Q: How can an antibody grip a mostly helical surface where acidic side chains lie among aromatic and aliphatic ones? Covering the greasy parts also risks stripping water from the charges. That is the problem at this site on the bacterial protein YyaQ.

The target sequence is: MNVAANKIGLPSGDEINIVNLKAKPEEIGSLRRIKGIYSAYHMDKEHWISVHLGEIEEALLWELVDESFYLTVKK

The starting antibody Fv is: VH: EVKLEESGGGLVQPGGSMKLSCVASRFPLSLLTMNWVRQSPEKGLEWVAQIGKKSFDYATHYAESVKGRFTISRDDSKSSVYLQMNNLRAEDTGIYYCTGGGVMNWGQGTLVTVSA VL: DIVMTQAAPSVPVTPGESVSISCRSSKSLLDPFGFNALYWFLQRPGQSPQLLIYRGSIRKSGVPDRFSGSGSGTAFTLRISRVEAEDVGVYYCMQSREFPHTFGAGTKLELK

Modelled complex:
């Protein structure tokens, strides 16, 4: 999804591609310290993060995607 | 991109033990799921073990051929993954690779030779 | 265990040609989220395997666009357009749909 960067707390109004991913609440603080991971846009900030697809390390992106799918799947 | 470097291989007798290490640099190992994969002329590429990151409670998985003999572990503060190998057999001979981000990135490998 | 089959043990090629390498799995690799848990690797002589394609068709960053992956379910193809001398080596497929993760036996790409 394309979002203006300042909507997730970056200093620019430029459009960026993000994905919202579910994450464990106890890990969100440390995750947000990583370049490319920001407070959730239009999602519960306690359980979600926004990931900037242009900045994120490729291996980490897919680790986070897999974890998000795991957290959203029941039984 | 993470850089992975294995060490600890060498020659060992059947029934012996050996511990392999894998050191990560250029990216935090703590953010990655890690594996050991081995390669031999007889069996080709063979997945050996996986250890998850903290968010997966460090869950471990093993190939049946090594279960009970090998232990994968990690120390995120040292950016390292380990493979403790006990009761080694001739069929464990091969090049052992460390992989990170699942199988996204591979080290150079370390040779393990189990021979009388 | 899911068996991964690469039927051709080797494929001879002339530089500039396009080639396809096949891989079949004994069970579907399609996951509940619409991705195929299928990977393609190249191992050049004397080197460790390097990832080319993951999730069936996604090219790893830095891999030339002449490499492409296609297929779904149980049948997969790696296509190499305009083969170069540096593409010589053994190509492996792998599945991560189930534990244990399993590899094909490899297909060696050789210059004629």
């Amino acid at each position: 999804m394309n979002v203006a960067a300042n909507k997730i707390g970056l200093p620019s109004g430029d459009e960026i591609n993000i994905v919202n991913l579910k994450a464990k609440p106890e890990e969100i603080g440390s995750l947000r310290r990583i370049k490319g991971i920001y407070s959730a846009y239009h999602m519960d900030k306690e359980h979600w993060i926004s990931v900037h697809l242009g900045e994120i390390e490729e291996a980490l992106l897919w680790e986070l995607v897999d974890e998000s799918f795991y957290l959203t799947v029941k039984k | 991109e993470v850089k992975l470097e294995e060490s600890g291989g060498g020659l060992v007798q059947p029934g012996g033990s050996m511990k392999l290490s894998c050191v990560a640099s250029r990216f935090p190992l703590s953010l990655l799921t890690m594996n050991w994969v081995r390669q031999s002329p007889e069996k080709g590429l063979e997945w050996v073990a996986q250890i998850g990151k903290k968010s997966f409670d460090y869950a471990t998985h093993y190939a049946e051929s090594v279960k009970g003999r090998f232990t994968i572990s990690r120390d995120d503060s040292k950016s390292s993954v380990y493979l403790q190998m006990n009761n080694l057999r001739a069929e464990d001979t091969g090049i052992y690779y460390c992989t990170g981000g699942g199988v996204m990135n591979w080290g150079q490998g370390t040779l393990v030779t189990v021979s009388a | 265990d899911i068996v991964m089959t690469q039927a051709a043990p080797s494929v001879p090629v002339t530089p500039g040609e396009s080639v396809s390498i096949s891989c079949r799995s004994s069970k579907s690799l399609l996951d509940p989220f619409g991705f195929n848990a299928l990977y393609w690797f190249l191992q050049r002589p004397g080197q460790s395997p390097q990832l080319l394609i993951y999730r069936g068709s996604i090219r790893k960053s830095g891999v030339p666009d002449r490499f492409s992956g296609s297929g779904s379910g149980t049948a997969f193809t790696l296509r190499i357009s305009r083969v170069e001398a540096e593409d010589v080596g053994v190509y492996y497929c792998m599945q991560s749909r189930e534990f244990p993760h399993t590899f094909g036996a490899g297909t060696k790409l050789e210059l004629k």

A: All structures and binding outcomes here are computed predictions, not experimental measurements. Numbering runs sequentially along each chain. Antibody residues are marked VH or VL, and all others belong to the target. Each candidate is compared with the baseline, the best design so far.

Q: What happens with arginine in place of VH Leu32?

A: The leucine rests against Ala59. The edit brings a large predicted loss, with no reliable placement of the antibody. A long, charged side chain probably fits poorly against that small nonpolar residue.

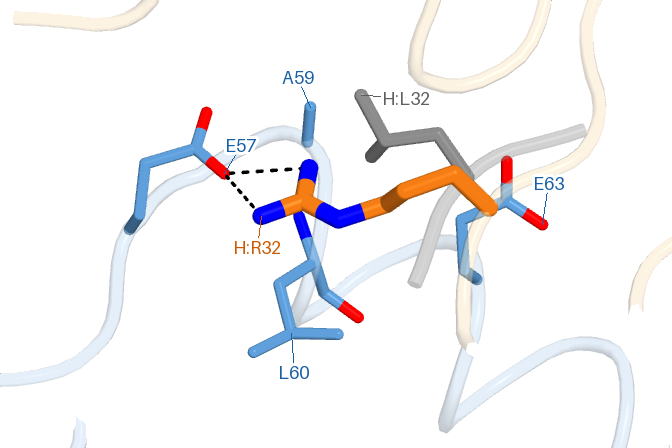
Arginine in place of VH Leu32 near target Glu57, Ala59, Leu60 and Glu63, with the old side chain gray, the new one orange and target residues blue. Each close-up shows one of several predicted models, with close polar atoms joined by dashes; the text follows the consensus of the predictions, so the two can differ.

Q: And glutamine in place of VL Arg55?

A: The arginine lies against Trp62 and forms a salt bridge with Asp66. This candidate ranks far worse, and its binding geometry is uncertain. Glutamine is shorter and neutral, so losing the charge pair is a likely cause.

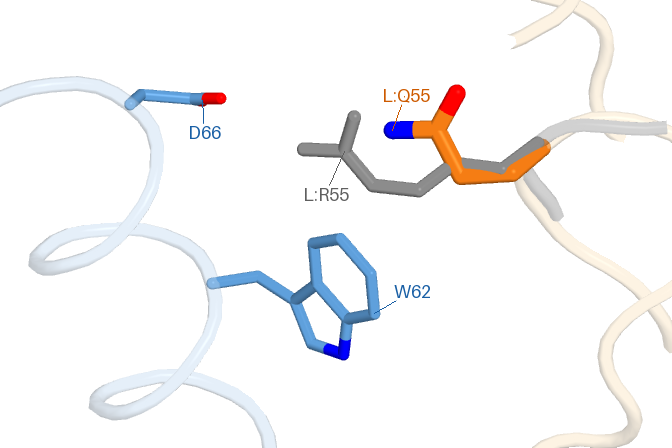
Glutamine in place of VL Arg55, beside target Trp62 and Asp66.

Q: What about asparagine in place of VH Thr33, with phenylalanine in place of VH Met104?

A: The threonine hydrogen-bonds to Glu63 through both backbone and side chain, while the methionine touches Glu58, Ala59 and Trp62. The pair is computed to be strongly unfavorable, and no dependable complex emerges. Disturbed hydrogen bonds or crowding by the rigid ring could be responsible.

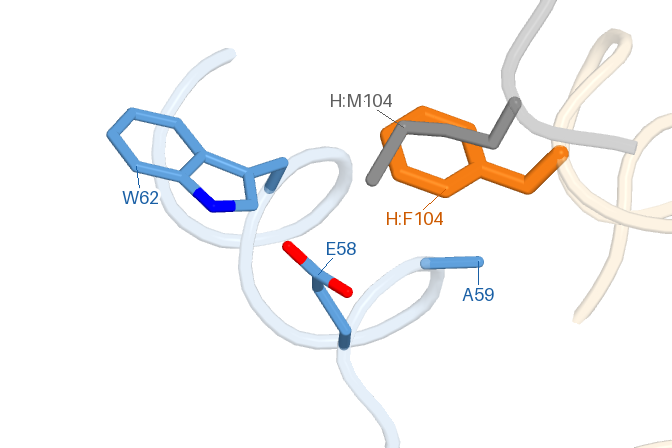
Phenylalanine in place of VH Met104, near target Glu58, Ala59 and Trp62.

Q: Suppose we take arginine in place of VH Lys53 and serine in place of VH Gly101?

A: The lysine makes salt bridges to Glu63 and Glu67, and the glycine just grazes Ala59 and Glu63. Together the edits are predicted to diminish binding sharply, leaving no trustworthy arrangement. The charge is preserved, so added bulk at either position may be the trouble.

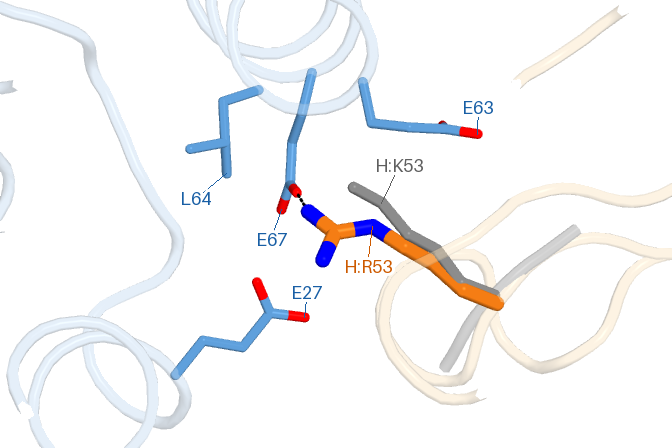
Arginine in place of VH Lys53, near target Glu27, Glu63, Leu64 and Glu67.

Q: How about arginine in place of VH Ser30 and lysine in place of VL Ser61?

A: The VH serine has no stable target contact, and the VL serine makes a backbone hydrogen bond to Glu58. This is a predicted gain, and both edits enter the baseline. The lysine keeps the backbone bond, while the arginine has no steady partner, so the contacts do not explain it. Extra positive charge near an acidic surface may help.

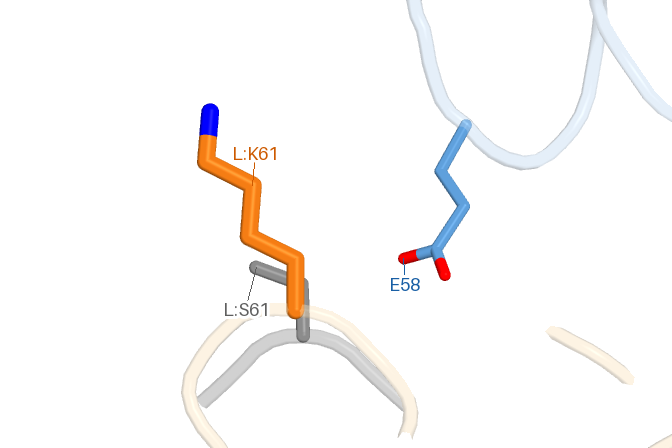
Lysine in place of VL Ser61, beside target Glu58.

Q: What comes of tyrosine in place of VH Phe27 and proline in place of VH Leu32?

A: The phenylalanine leans on Glu57 and Leu60, and the leucine on Ala59. The candidate is far inferior by the score and cannot be placed with confidence. Proline may distort this first VH binding loop, though the tyrosine's effect cannot be separated.

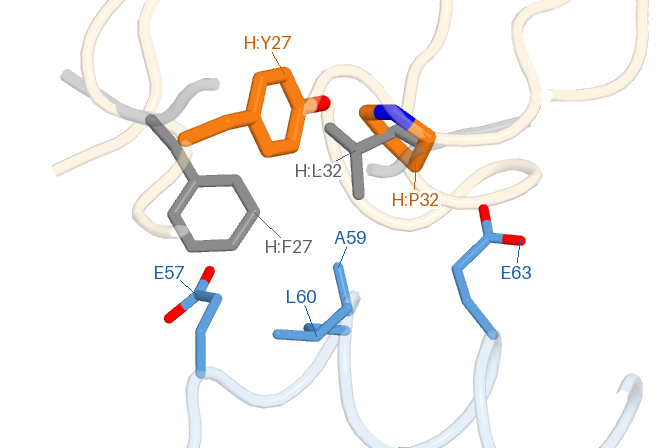
Tyrosine in place of VH Phe27 and proline in place of VH Leu32, overlaid on the baseline pose near target Glu57, Ala59, Leu60 and Glu63.

Q: And aspartate in place of VL Tyr54?

A: This framework tyrosine lies against Glu58 and Trp62 and hydrogen-bonds to both. The edit ranks worse. Aspartate only brushes Trp62, and the likely costs are lost ring packing and a negative charge near Glu58.

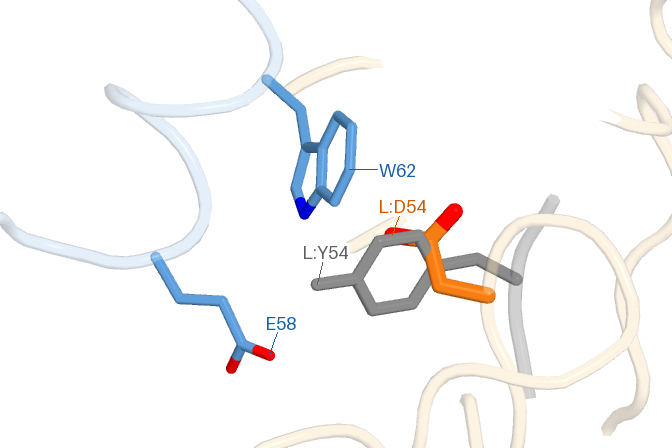
Aspartate in place of VL Tyr54, near target Glu58 and Trp62.

Q: What of aspartate in place of VH Gly101, with arginine in place of VL Lys60?

A: Both original residues make only glancing contact, the glycine with Ala59 and Glu63, the lysine with Glu58. A large predicted loss follows, without a well-defined complex. An acid forced close to Glu63 is a plausible cause, but it is not isolated here.

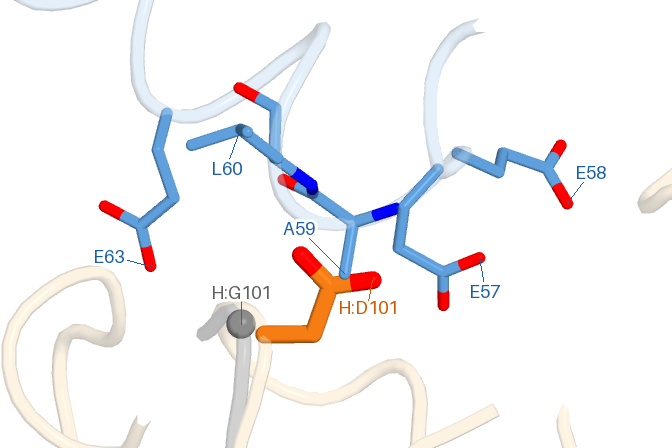
Aspartate in place of VH Gly101, overlaid on the baseline pose near target Glu58, Ala59 and Glu63.

Q: How does asparagine in place of VH Thr33 fare alone?

A: The threonine again supplies its hydrogen bonds to Glu63. This single edit ranks far worse, with no reliable pose, so it is damaging even without the earlier phenylalanine. Asparagine is polar too, but probably cannot reproduce the geometry of threonine's hydroxyl.

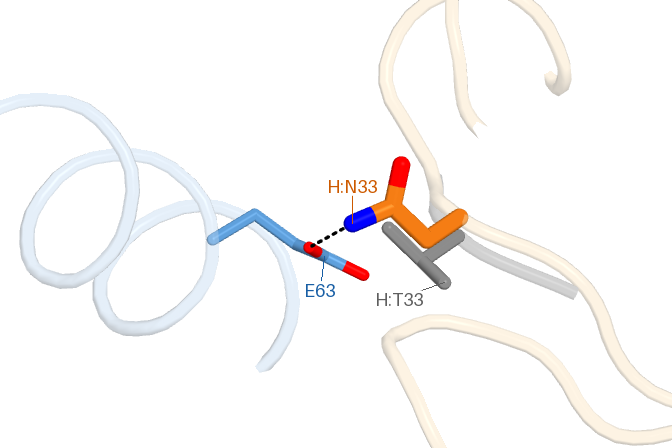
Asparagine in place of VH Thr33, beside target Glu63.

Q: And tyrosine in place of VH Thr33, with alanine in place of VH Gly102?

A: Like the threonine, this glycine makes a backbone hydrogen bond to Glu63. The combination is computed to be highly unfavorable, and the antibody's position is unresolved. Both replacements are larger, and either might crowd the groups around the glutamate.

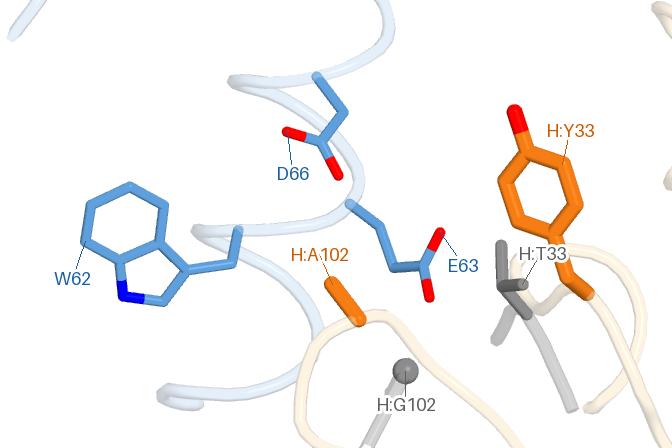
Tyrosine in place of VH Thr33 and alanine in place of VH Gly102, near target Trp62, Glu63 and Asp66.

Q: What about lysine in place of VH Leu31 and glutamate in place of VL Lys61?

A: The leucine covers Ile34 and Leu60, and VL Lys61 has the backbone bond to Glu58. These edits are predicted to diminish binding greatly, and no convincing pose results. One puts charge at a nonpolar patch and the other puts an acid near an acid, so either could be costly.

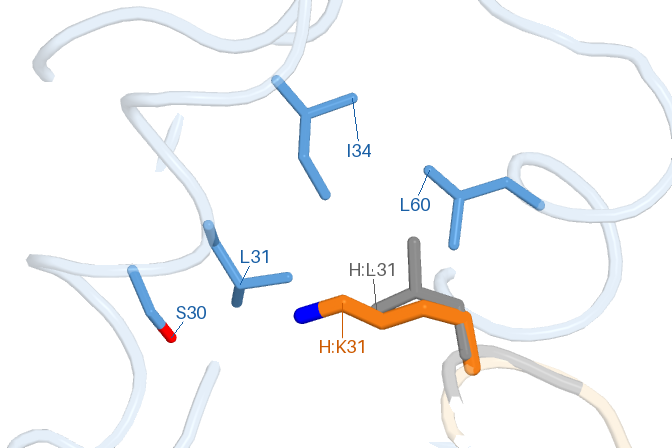
Lysine in place of VH Leu31, near the target's Ser30, Leu31, Ile34 and Leu60.

Q: Suppose we take proline in place of VH Leu31 and tyrosine in place of VH Phe56?

A: The leucine sits on Ile34 and Leu60, the phenylalanine on Glu67 and Tyr70. This candidate is superior by the score and becomes the baseline. Proline keeps both nonpolar contacts, while tyrosine keeps only Glu67. Elsewhere, VH Phe27 reaches Ile34, VH Arg30 forms a salt bridge with Glu27, and VH Lys53 hydrogen-bonds to the backbone of Glu63. Proline may hold the loop in a helpful shape, but neither edit can take sole credit.

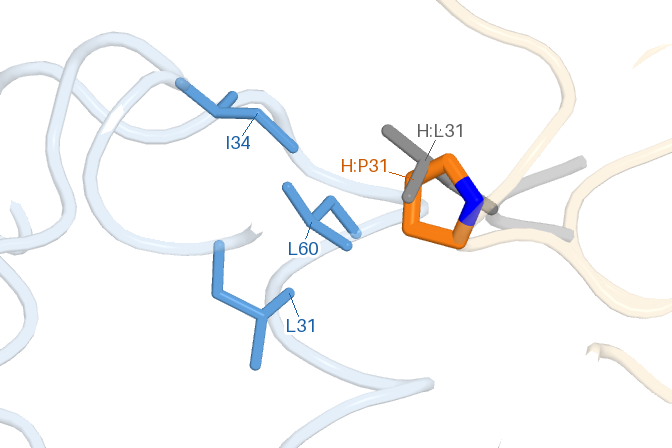
Proline in place of VH Leu31, near the target's Leu31, Ile34 and Leu60.

Q: What happens with methionine in place of VL Phe33?

A: The ring touches Phe69 and Val73. The edit is predicted to boost binding and joins the baseline. Methionine lies against Asp66 and Phe69, and neighboring VL Pro32 now meets Phe69 too. A flexible nonpolar chain may let this loop settle more snugly.

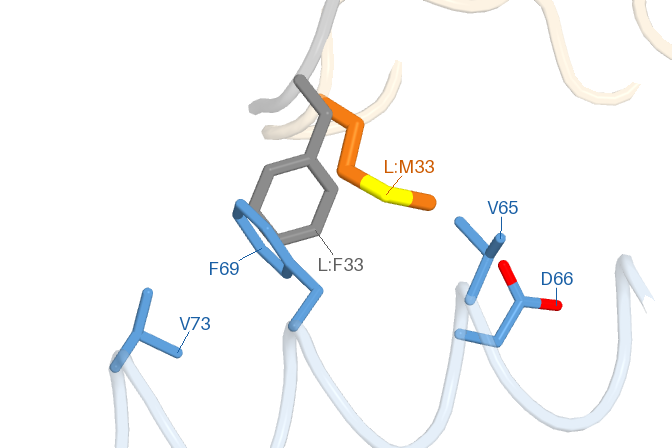
Methionine in place of VL Phe33, near target Val65, Asp66, Phe69 and Val73.

Q: And isoleucine in place of VH Gly101?

A: The glycine scarcely reaches Ala59 and Glu63. The result is a large predicted loss. Isoleucine does press against both, VH Leu32 gains contact with Leu60, and VH Tyr56 with Lys24. However, VH Arg30 loses its salt bridge to Glu27, VH Lys53 its bond to the Glu63 backbone, and VH Ser55 its hydrogen bond to Glu67. Bulk here seems to displace the polar network, which would also fit the serine and aspartate candidates.

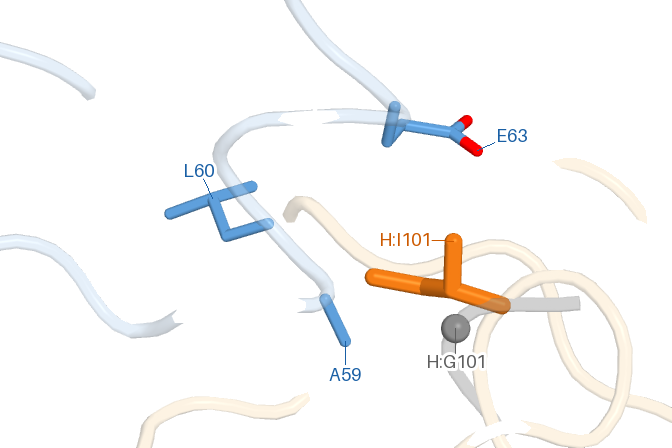
Isoleucine in place of VH Gly101, near target Ala59, Leu60 and Glu63.

Q: How about alanine in place of VH Thr33 and asparagine in place of VH Lys53?

A: Both original residues hold Glu63, and the lysine also pairs with Glu67. The candidate ranks far worse. Alanine retains only the backbone bond to Glu63, and asparagine offers a hydrogen bond to Glu67 without the salt bridges. VH Arg30 also loses a hydrogen bond to target Ser30, and VH Ser55 its contact with Glu27. The glutamates are probably left short of partners.

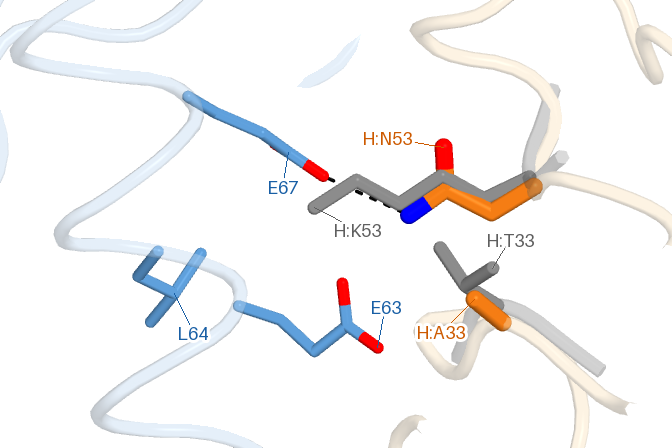
Alanine in place of VH Thr33 and asparagine in place of VH Lys53, near target Glu63, Leu64 and Glu67.

Q: What comes of isoleucine in place of VH Phe27 and phenylalanine in place of VL Tyr54?

A: VH Phe27 touches Ile34, Glu57 and Leu60, while the tyrosine packs and hydrogen-bonds with Glu58 and Trp62. Predicted binding is essentially unchanged, so the baseline stays. The new VL ring keeps the packing without the hydrogen bonds, suggesting that the ring matters more than the hydroxyl. Isoleucine touches only Glu57, and VH Pro31 leaves Ile34, but VH Pro28 and VH Leu32 pick up Ile34 and Leu60 respectively, perhaps compensating.

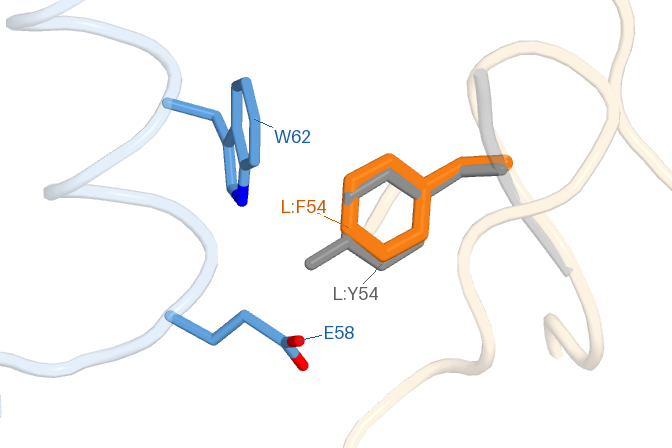
Phenylalanine in place of VL Tyr54, near target Glu58 and Trp62.

Q: And leucine in place of VL Ile58?

A: The isoleucine rests on Trp62. This candidate ranks about the same and is not carried forward. Leucine makes the same contact, apparently supplying an equivalent nonpolar surface.

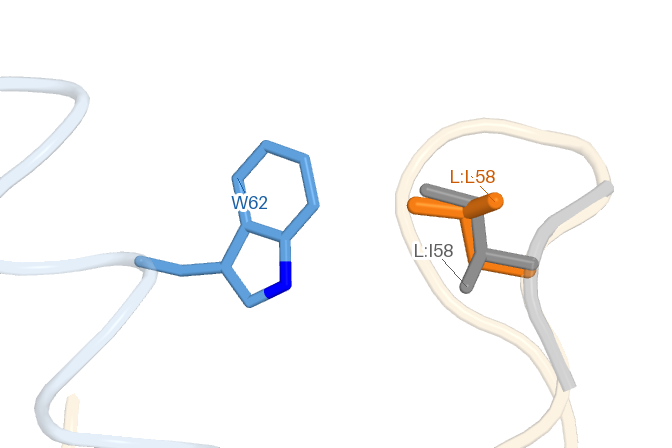
Leucine in place of VL Ile58, beside target Trp62.

Q: Which design is best overall?

A: It carries VH Arg30, VH Pro31, VH Tyr56, VL Met33 and VL Lys61. It ranks far better than the start, and its interface is predicted with confidence.

Its sequence is: VH: EVKLEESGGGLVQPGGSMKLSCVASRFPLRPLTMNWVRQSPEKGLEWVAQIGKKSYDYATHYAESVKGRFTISRDDSKSSVYLQMNNLRAEDTGIYYCTGGGVMNWGQGTLVTVSA VL: DIVMTQAAPSVPVTPGESVSISCRSSKSLLDPMGFNALYWFLQRPGQSPQLLIYRGSIRKKGVPDRFSGSGSGTAFTLRISRVEAEDVGVYYCMQSREFPHTFGAGTKLELK

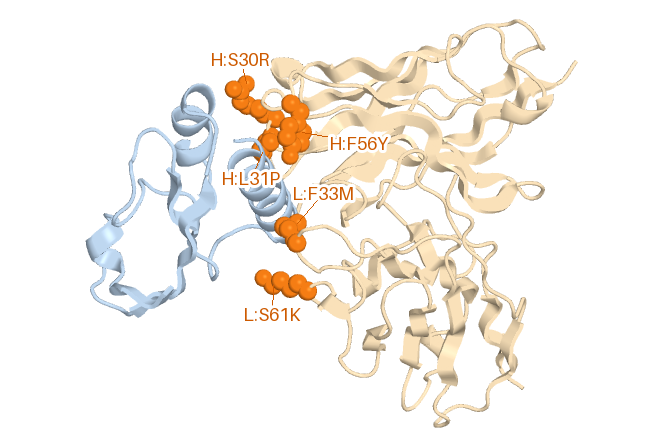
The whole final complex, with the target pale blue, the antibody pale orange and side chains that differ from the start as orange spheres.

Q: So what does this target want from a binder?

A: The predictions favor precisely fitted partners for its acids: the hydroxyl of VH Thr33 and the backbone of VH Gly102 at Glu63, VH Lys53 between Glu63 and Glu67, and VL Arg55 at Asp66. Added positive charge at VH 30 and VL 61 is favored as a pair.

They also favor nonpolar cover: an aromatic ring at VL 54 and an aliphatic chain at VL 58 against Trp62, methionine at VL 33 against Phe69, and proline at VH 31 over Ile34 and Leu60, accompanied by tyrosine at VH 56.

They argue against enlarging VH Gly101, replacing VH Thr33, removing those salt bridges, or putting charge at packing positions such as VH 32 and VL 54. Even on this acidic surface, positive charge is expected to help only where it fits.